Engineer: The target is Mu-like prophage protein gp16.

Target sequence: MSKLLKLVQIGKRQLNMDDDIYRNILEELTGQRSARGLSDKQLNAVITRFKSLGFQPKTSPQKTYQSREIQKIRAIWITMYQQGFIRDRQDSAIDAYVRRMTTQLNGIGIARLTWLKSTQASAVLDSLKAWHLREMTSDILKNGGRIPRNSACTGPAGYDRLAAYYVENYQRNDK

Starting minibinder: SNYDPELDELAFLQKLAYRQGNKAAQRRIFRQMKEKADERTIREYFRMYGLSDDEIDEIFREFG

The predicted pose of the binder on its target:
């Protein structure tokens, strides 16, 4: 078995990829639903696609900043759960959100939060902040409040300022 | 007039794809947005995410 074929098998397992999805990727990139007999060029195309989905071969450098984004995503998810904006705090619900967001951006979703690369984690984090911002804004307006301005007074408050304002003025202690 | 959370999510994703220069994602997302809303409504959602009129026009020119 070639080293490239072994790497494809490792990538499928690391991505927790469903077999039908795996076979569809193979067919799209190579014209066949099996990795047997594929050329090195074809196998590299599959590996490149897996890397775009979050595959991290053991020889790839680890990125601490990606770990920071993942920690922030978890923290915001739990905050939104405590505030009543999210009904399910389990990792499986976070992973489903990640899969939906990455499907839209990459065409094929990444199954695990922890498998996001730096740009993907940043994009998912920004998406979650936007969702949280909209929920807090909606709740403030529903209760007759006004949205604070940013510090420069050029527009509405950004995420960090609004999140602090919401906790101070609208969040109850039971959260 | 009615808030559509799916359109909201698509508008944010279009902004991200635009900033990334990700044309394939932009096309995929824009097609979904057009299925849900007219141009006026789509522009309103883009403005909520801080896209300029020039940026919005660019998106419509390429994918509209």

Analyst: Nothing here is measured; every structure and every effect on binding is a computed prediction.

Engineer: What happens with Q20E in the binder's helix 1 and M48L in helix 3?

Analyst: Predicted binding is about the same, so the starting design remains the current lead. Q20 grazes target L105 and A123, while E20 makes no lasting contact. L48 brushes target R134, where M48 has no steady partner. Both changes are peripheral.

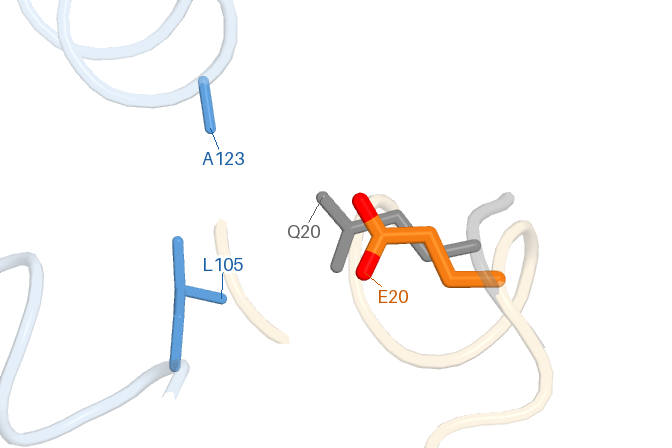
Q20E near target L105 and A123, with the old side chain gray, the new one orange and target residues blue. Each close-up shows one of several predicted models, with close polar atoms joined by dashes; the text counts only contacts that most of the models share.

Engineer: And F12K, in helix 1?

Analyst: That is a large predicted loss. F12 rests against target D126, S127 and A130, whereas the lysine mutant cannot be placed reliably. Despite the nearby aspartate, burying a charge against this helix is probably costly.

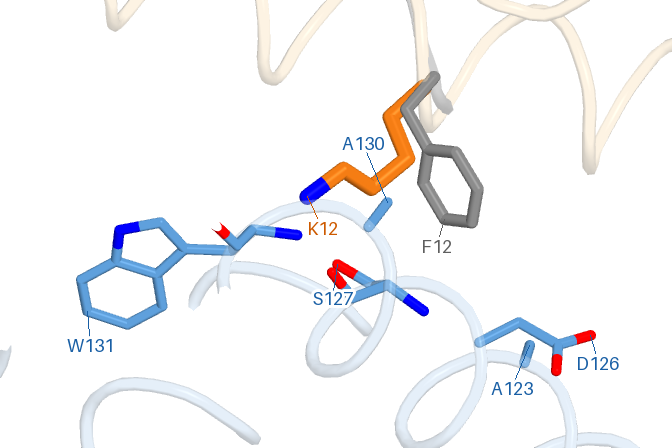
F12K laid onto the earlier pose, with target A123, D126, S127, A130 and W131.

Engineer: What about F12I, with D38S in a loop?

Analyst: This mutant is predicted to bind better and becomes the current lead. I12 keeps target S127 and A130 and trades D126 for W131, while binder E9 settles against target R100. Position 38 has no steady target contact either way, so a better fit of the compact isoleucine is the likelier cause, though the edits are not separated.

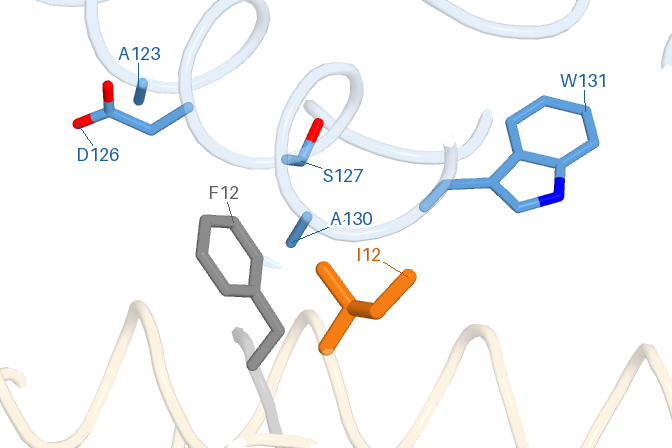
F12I beside target A123, D126, S127, A130 and W131.

Engineer: How about Y3D in the opening loop, together with Q20F?

Analyst: The calculation strongly disfavors them and finds no dependable binding position. Y3D removes a ring lying against target R134, and Q20F adds bulk where glutamine only skims target L105 and A123. Either could be responsible.

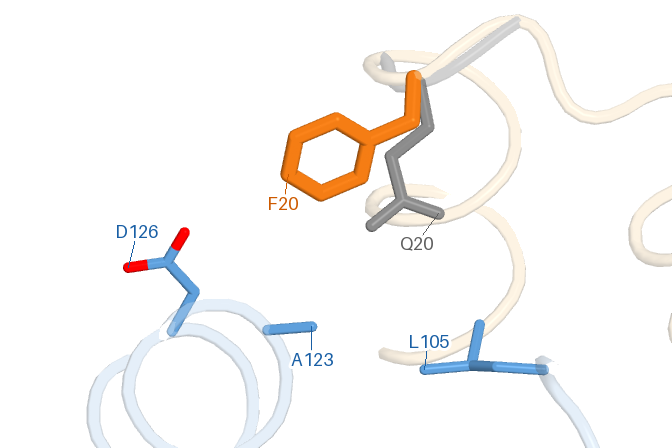
Q20F laid onto the earlier pose, with target L105, A123 and D126.

Engineer: Suppose Y3F is paired with E9Q in helix 1.

Analyst: A far weaker binder is expected, with its placement uncertain. Y3F keeps the ring that meets target R134 but drops its hydroxyl. E9 lies against target R100 and M101, and neutral glutamine cannot keep its salt bridge to R100. The lost charge is a plausible cause, but the hydroxyl may matter too.

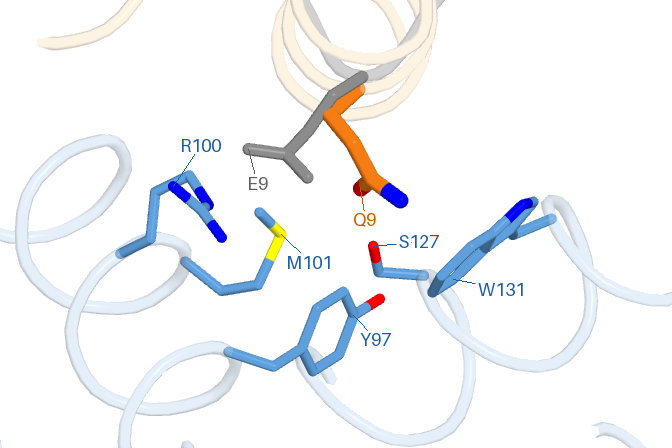
E9Q with target Y97, R100, M101, S127 and W131.

Engineer: What does Q20L do alone?

Analyst: It is far inferior by the score. Glutamine's light contact with target L105 and A123 gives way to a complex with no reliable arrangement. This edge position may prefer a polar side chain, though such faint contacts do not explain so large a loss.

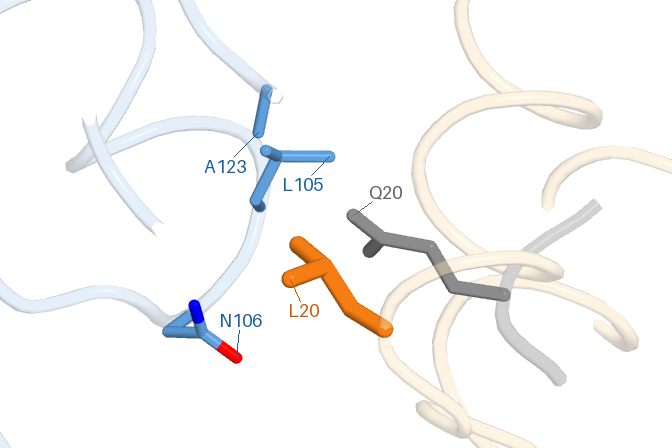
Q20L near target L105, N106 and A123.

Engineer: What if I12F restores the phenylalanine, alongside Y49T in helix 3?

Analyst: Predicted binding is much worse. F12 regains target D126 and gives up W131. Binder Y49 leans on target A130 and R134, contacts the short threonine loses, and binder Y3 also leaves R134. Since the starting design tolerates F12, losing the large tyrosine probably contributes.

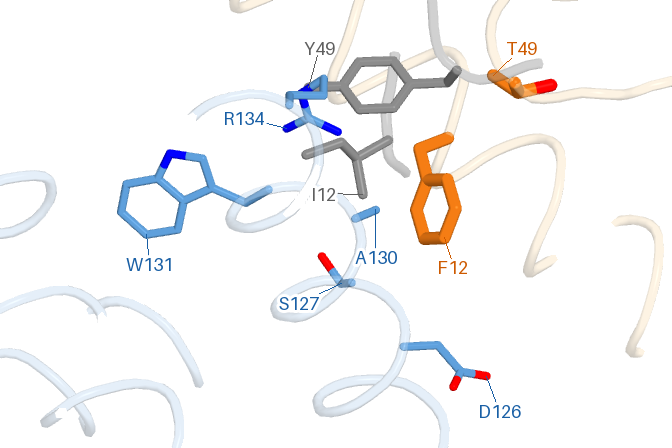
I12F and Y49T with target D126, S127, A130, W131 and R134.

Engineer: How do P5Y, in the opening loop, and E9D fare?

Analyst: They bring a predicted gain, and both enter the current lead. Where P5 has no steady contact, Y5 nestles against target M101 and Q104 and hydrogen-bonds to Q104 and the R100 backbone. The shorter D9 gives up the salt bridge to target R100, keeps M101 and hydrogen-bonds to S127.

The binder also shifts. Its Y3 moves from target R134 to R100 and M101, its E6 reaches R134, and its I12 leaves target A130 and W131. Tyrosine's ability to offer both packing and hydrogen bonding looks useful, but neither edit can be credited alone.

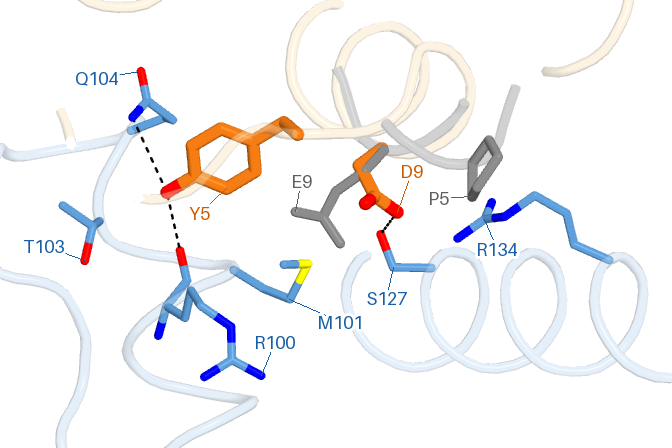
E9D and P5Y, with the old binder laid onto the new pose, beside target R100, M101, T103, Q104, S127 and R134.

Engineer: What about E6R in that same loop?

Analyst: The mutant is predicted to bind worse. Both side chains lie against target R134, but arginine puts a positive charge beside another, so repulsion is the likely reason.

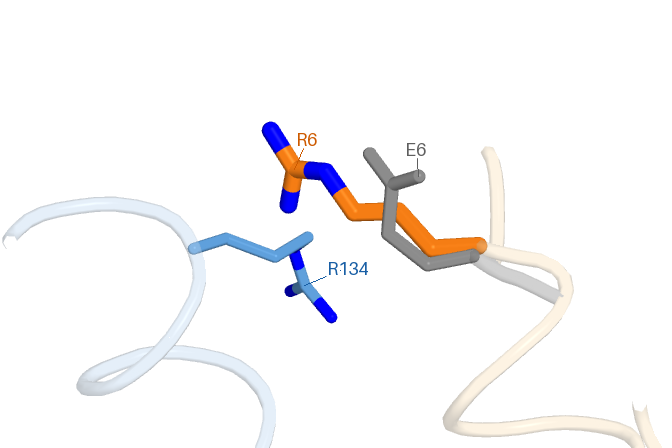
E6R beside target R134.

Engineer: And I12M with N22F, in the loop after helix 1?

Analyst: The predicted loss is large, and no trustworthy arrangement emerges. I12 now sits against target A123, D126 and S127, and N22 hydrogen-bonds to the backbone of target L105. A phenylalanine side chain cannot make that bond, and flexible methionine may fit less snugly than isoleucine. Their shares are unknown.

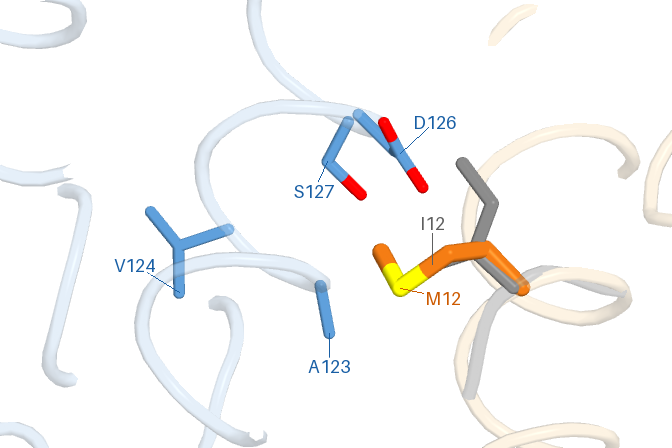
I12M laid onto the earlier pose, with target A123, V124, D126 and S127.

Engineer: What comes of L13K in helix 1 plus A25R in helix 2?

Analyst: That pair is heavily disfavored by the calculation, which cannot settle on a placement. L13 contacts target Q104 and L105, and A25 also meets L105. Long, charged side chains probably make poor neighbors for that leucine, although either edit might dominate.

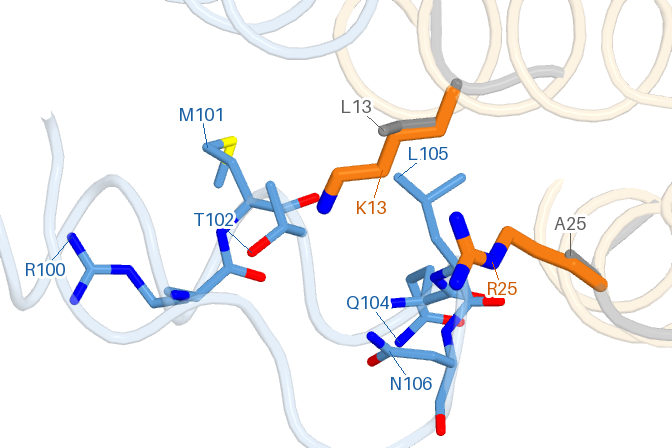
L13K and A25R laid onto the earlier pose, with target R100, M101, T102, Q104, L105 and N106.

Engineer: How about E6W with D8Q, in helix 1?

Analyst: The expected result is a weaker binder. W6 still lies against target R134, but Q8 only grazes it, losing D8's salt bridge there and its contact with target A130. Binder Y3 loses target M101, while Y5 gains packing against R100. Removing the acids around the arginine plausibly costs more than tryptophan supplies.

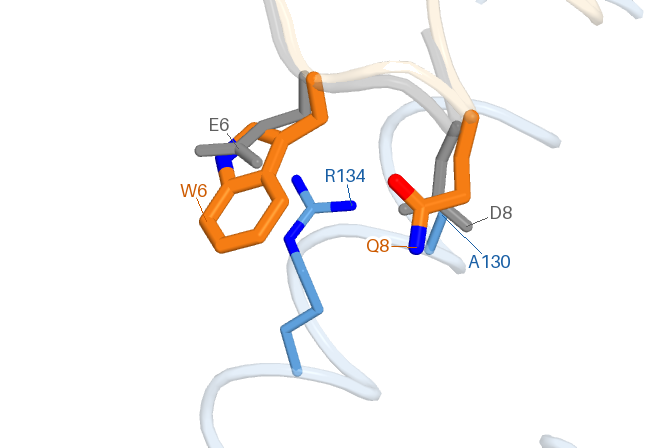
D8Q and E6W with target A130 and R134.

Engineer: What does N2D do, near the binder's amino terminus?

Analyst: The score is essentially level, and the edit is not kept. Neither side chain engages the target steadily, which may explain the indifference to charge. Binder Y5 adds packing against target R100 without evident benefit.

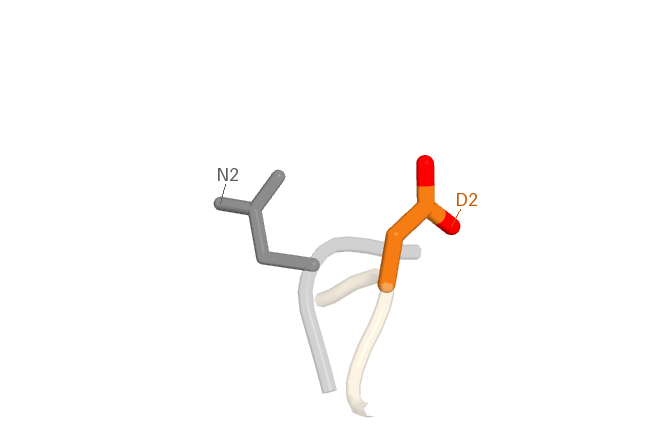
N2D, with no target residue close enough to draw.

Engineer: And D9H?

Analyst: It is predicted to bind far worse, with no credible docking. D9 touches target M101 and hydrogen-bonds to S127. Histidine is bulkier and lacks the negative charge, so it may not suit that space.

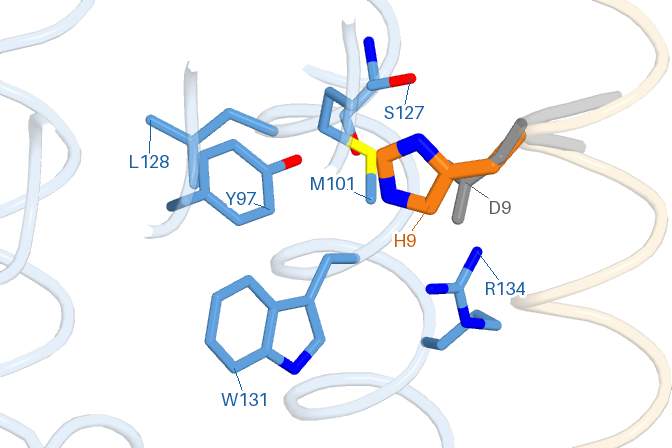
D9H laid onto the earlier pose, with target Y97, M101, S127, L128, W131 and R134.

Engineer: Suppose D9E brings back the glutamate, with Q14L in the same helix.

Analyst: This mutant is far inferior by the score, and its position is unresolved. Q14 has no steady target contact. Glutamate is tolerated at position 9 in the earlier pose, but after the shift it may be too long to reproduce D9's bond to target S127. An effect of Q14L cannot be excluded.

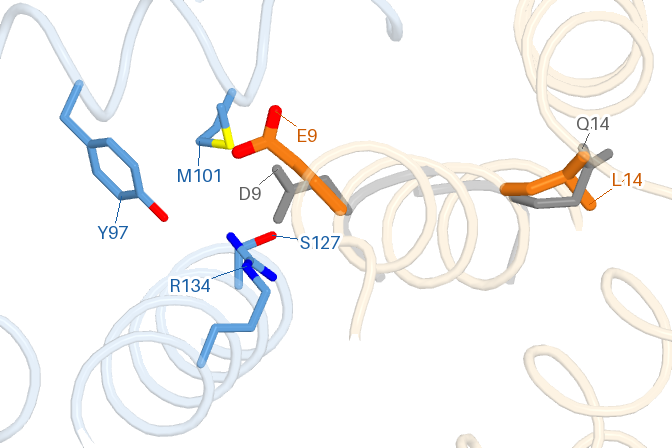
D9E and Q14L laid onto the earlier pose, with target Y97, M101, S127 and R134.

Engineer: What about L16F, farther along helix 1?

Analyst: The calculation disfavors it. L16 fits among target L105, T119 and Q120, whereas F16 lies against S122, A123 and D126. Binder I12 loses target A123 and S127, binder D8 moves its packing from target A130 to R134, and binder Y5 gains packing against target R100. The larger ring seems to displace I12 from part of its surface.

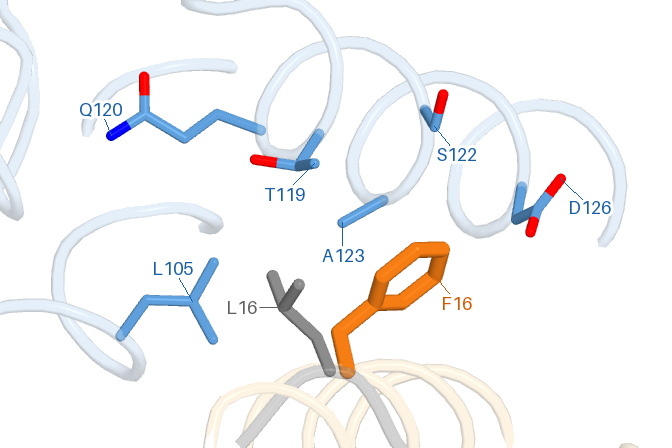
L16F with target L105, T119, Q120, S122, A123 and D126.

Engineer: How does L13I do with R28K, in helix 2?

Analyst: Together they give a predicted loss. I13 keeps target L105 but loses Q104. R28 hydrogen-bonds to the backbone of target Q104, a residue the shorter lysine only brushes, and binder Y5 loses its hydrogen bond to Q104 too. Both edits are conservative, yet they appear to loosen the hold on the same glutamine.

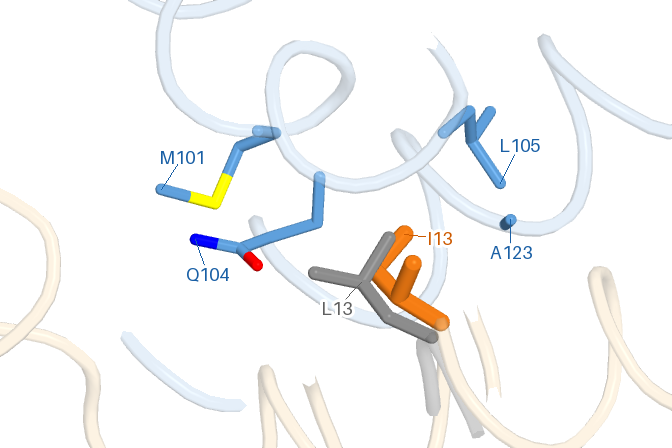
L13I with target M101, Q104, L105 and A123.

Engineer: And Q20E by itself?

Analyst: It is favored by the calculation and becomes the current lead. Q20 skims target T119, and E20 lightly touches K117, T119 and Q120. Attraction to the lysine may help, though these contacts are too faint to establish it. The same edit makes no real difference when paired with M48L in the starting design, perhaps because there it has no steady target contact.

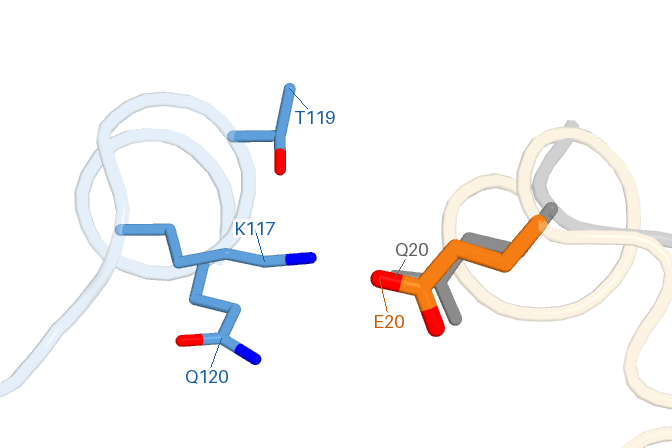
Q20E near target K117, T119 and Q120.

Engineer: Which design comes out best overall?

Analyst: The one carrying P5Y, E9D, F12I, Q20E and D38S. It is predicted to bind far better than the start, and its interface is modelled with confidence.

Final sequence: SNYDYELDDLAILQKLAYREGNKAAQRRIFRQMKEKASERTIREYFRMYGLSDDEIDEIFREFG

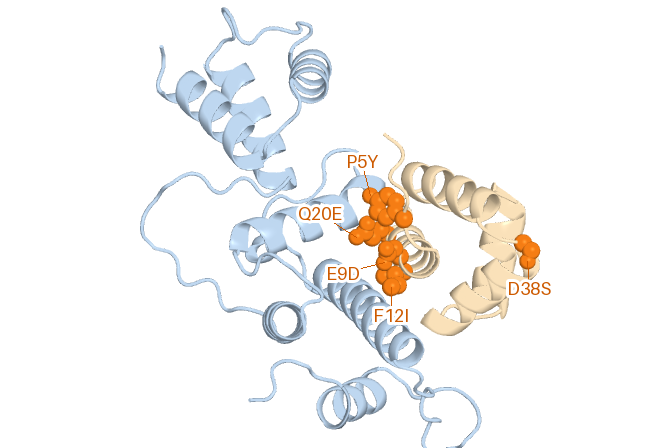
The whole final complex, with the target pale blue, the binder pale orange and side chains that differ from the start as orange spheres.

Engineer: What does this target want from a binder?

Analyst: The predictions favor a nonpolar, aliphatic center on helix 1. Binder I12 lies against target A123, D126 and S127, binder L13 against target Q104 and L105, and binder L16 against target L105, T119 and Q120. The binder's small A25 adds cover for L105 from helix 2.

Around that center they favor hydrogen bonds: binder N22 to the target L105 backbone, binder R28 and Q32 to target Q104, and a short aspartate at binder position 9 to target S127. Tyrosines at binder positions 3 and 5 cover target R100, M101 and Q104, with binder I29 also against Q104. Acids suit binder positions 6 and 8, beside target R134, and position 20, near target K117. Binder Y49 is probably worth keeping too.

The calculations argue against lysine at binder position 12, arginine at 6, histidine at 9, phenylalanine at 16 and leucine at 20. Less certainly, because the edits come in pairs, they also disfavor positive charges at 13 and 25, and replacing the binder's hydrogen-bonding N22 or R28.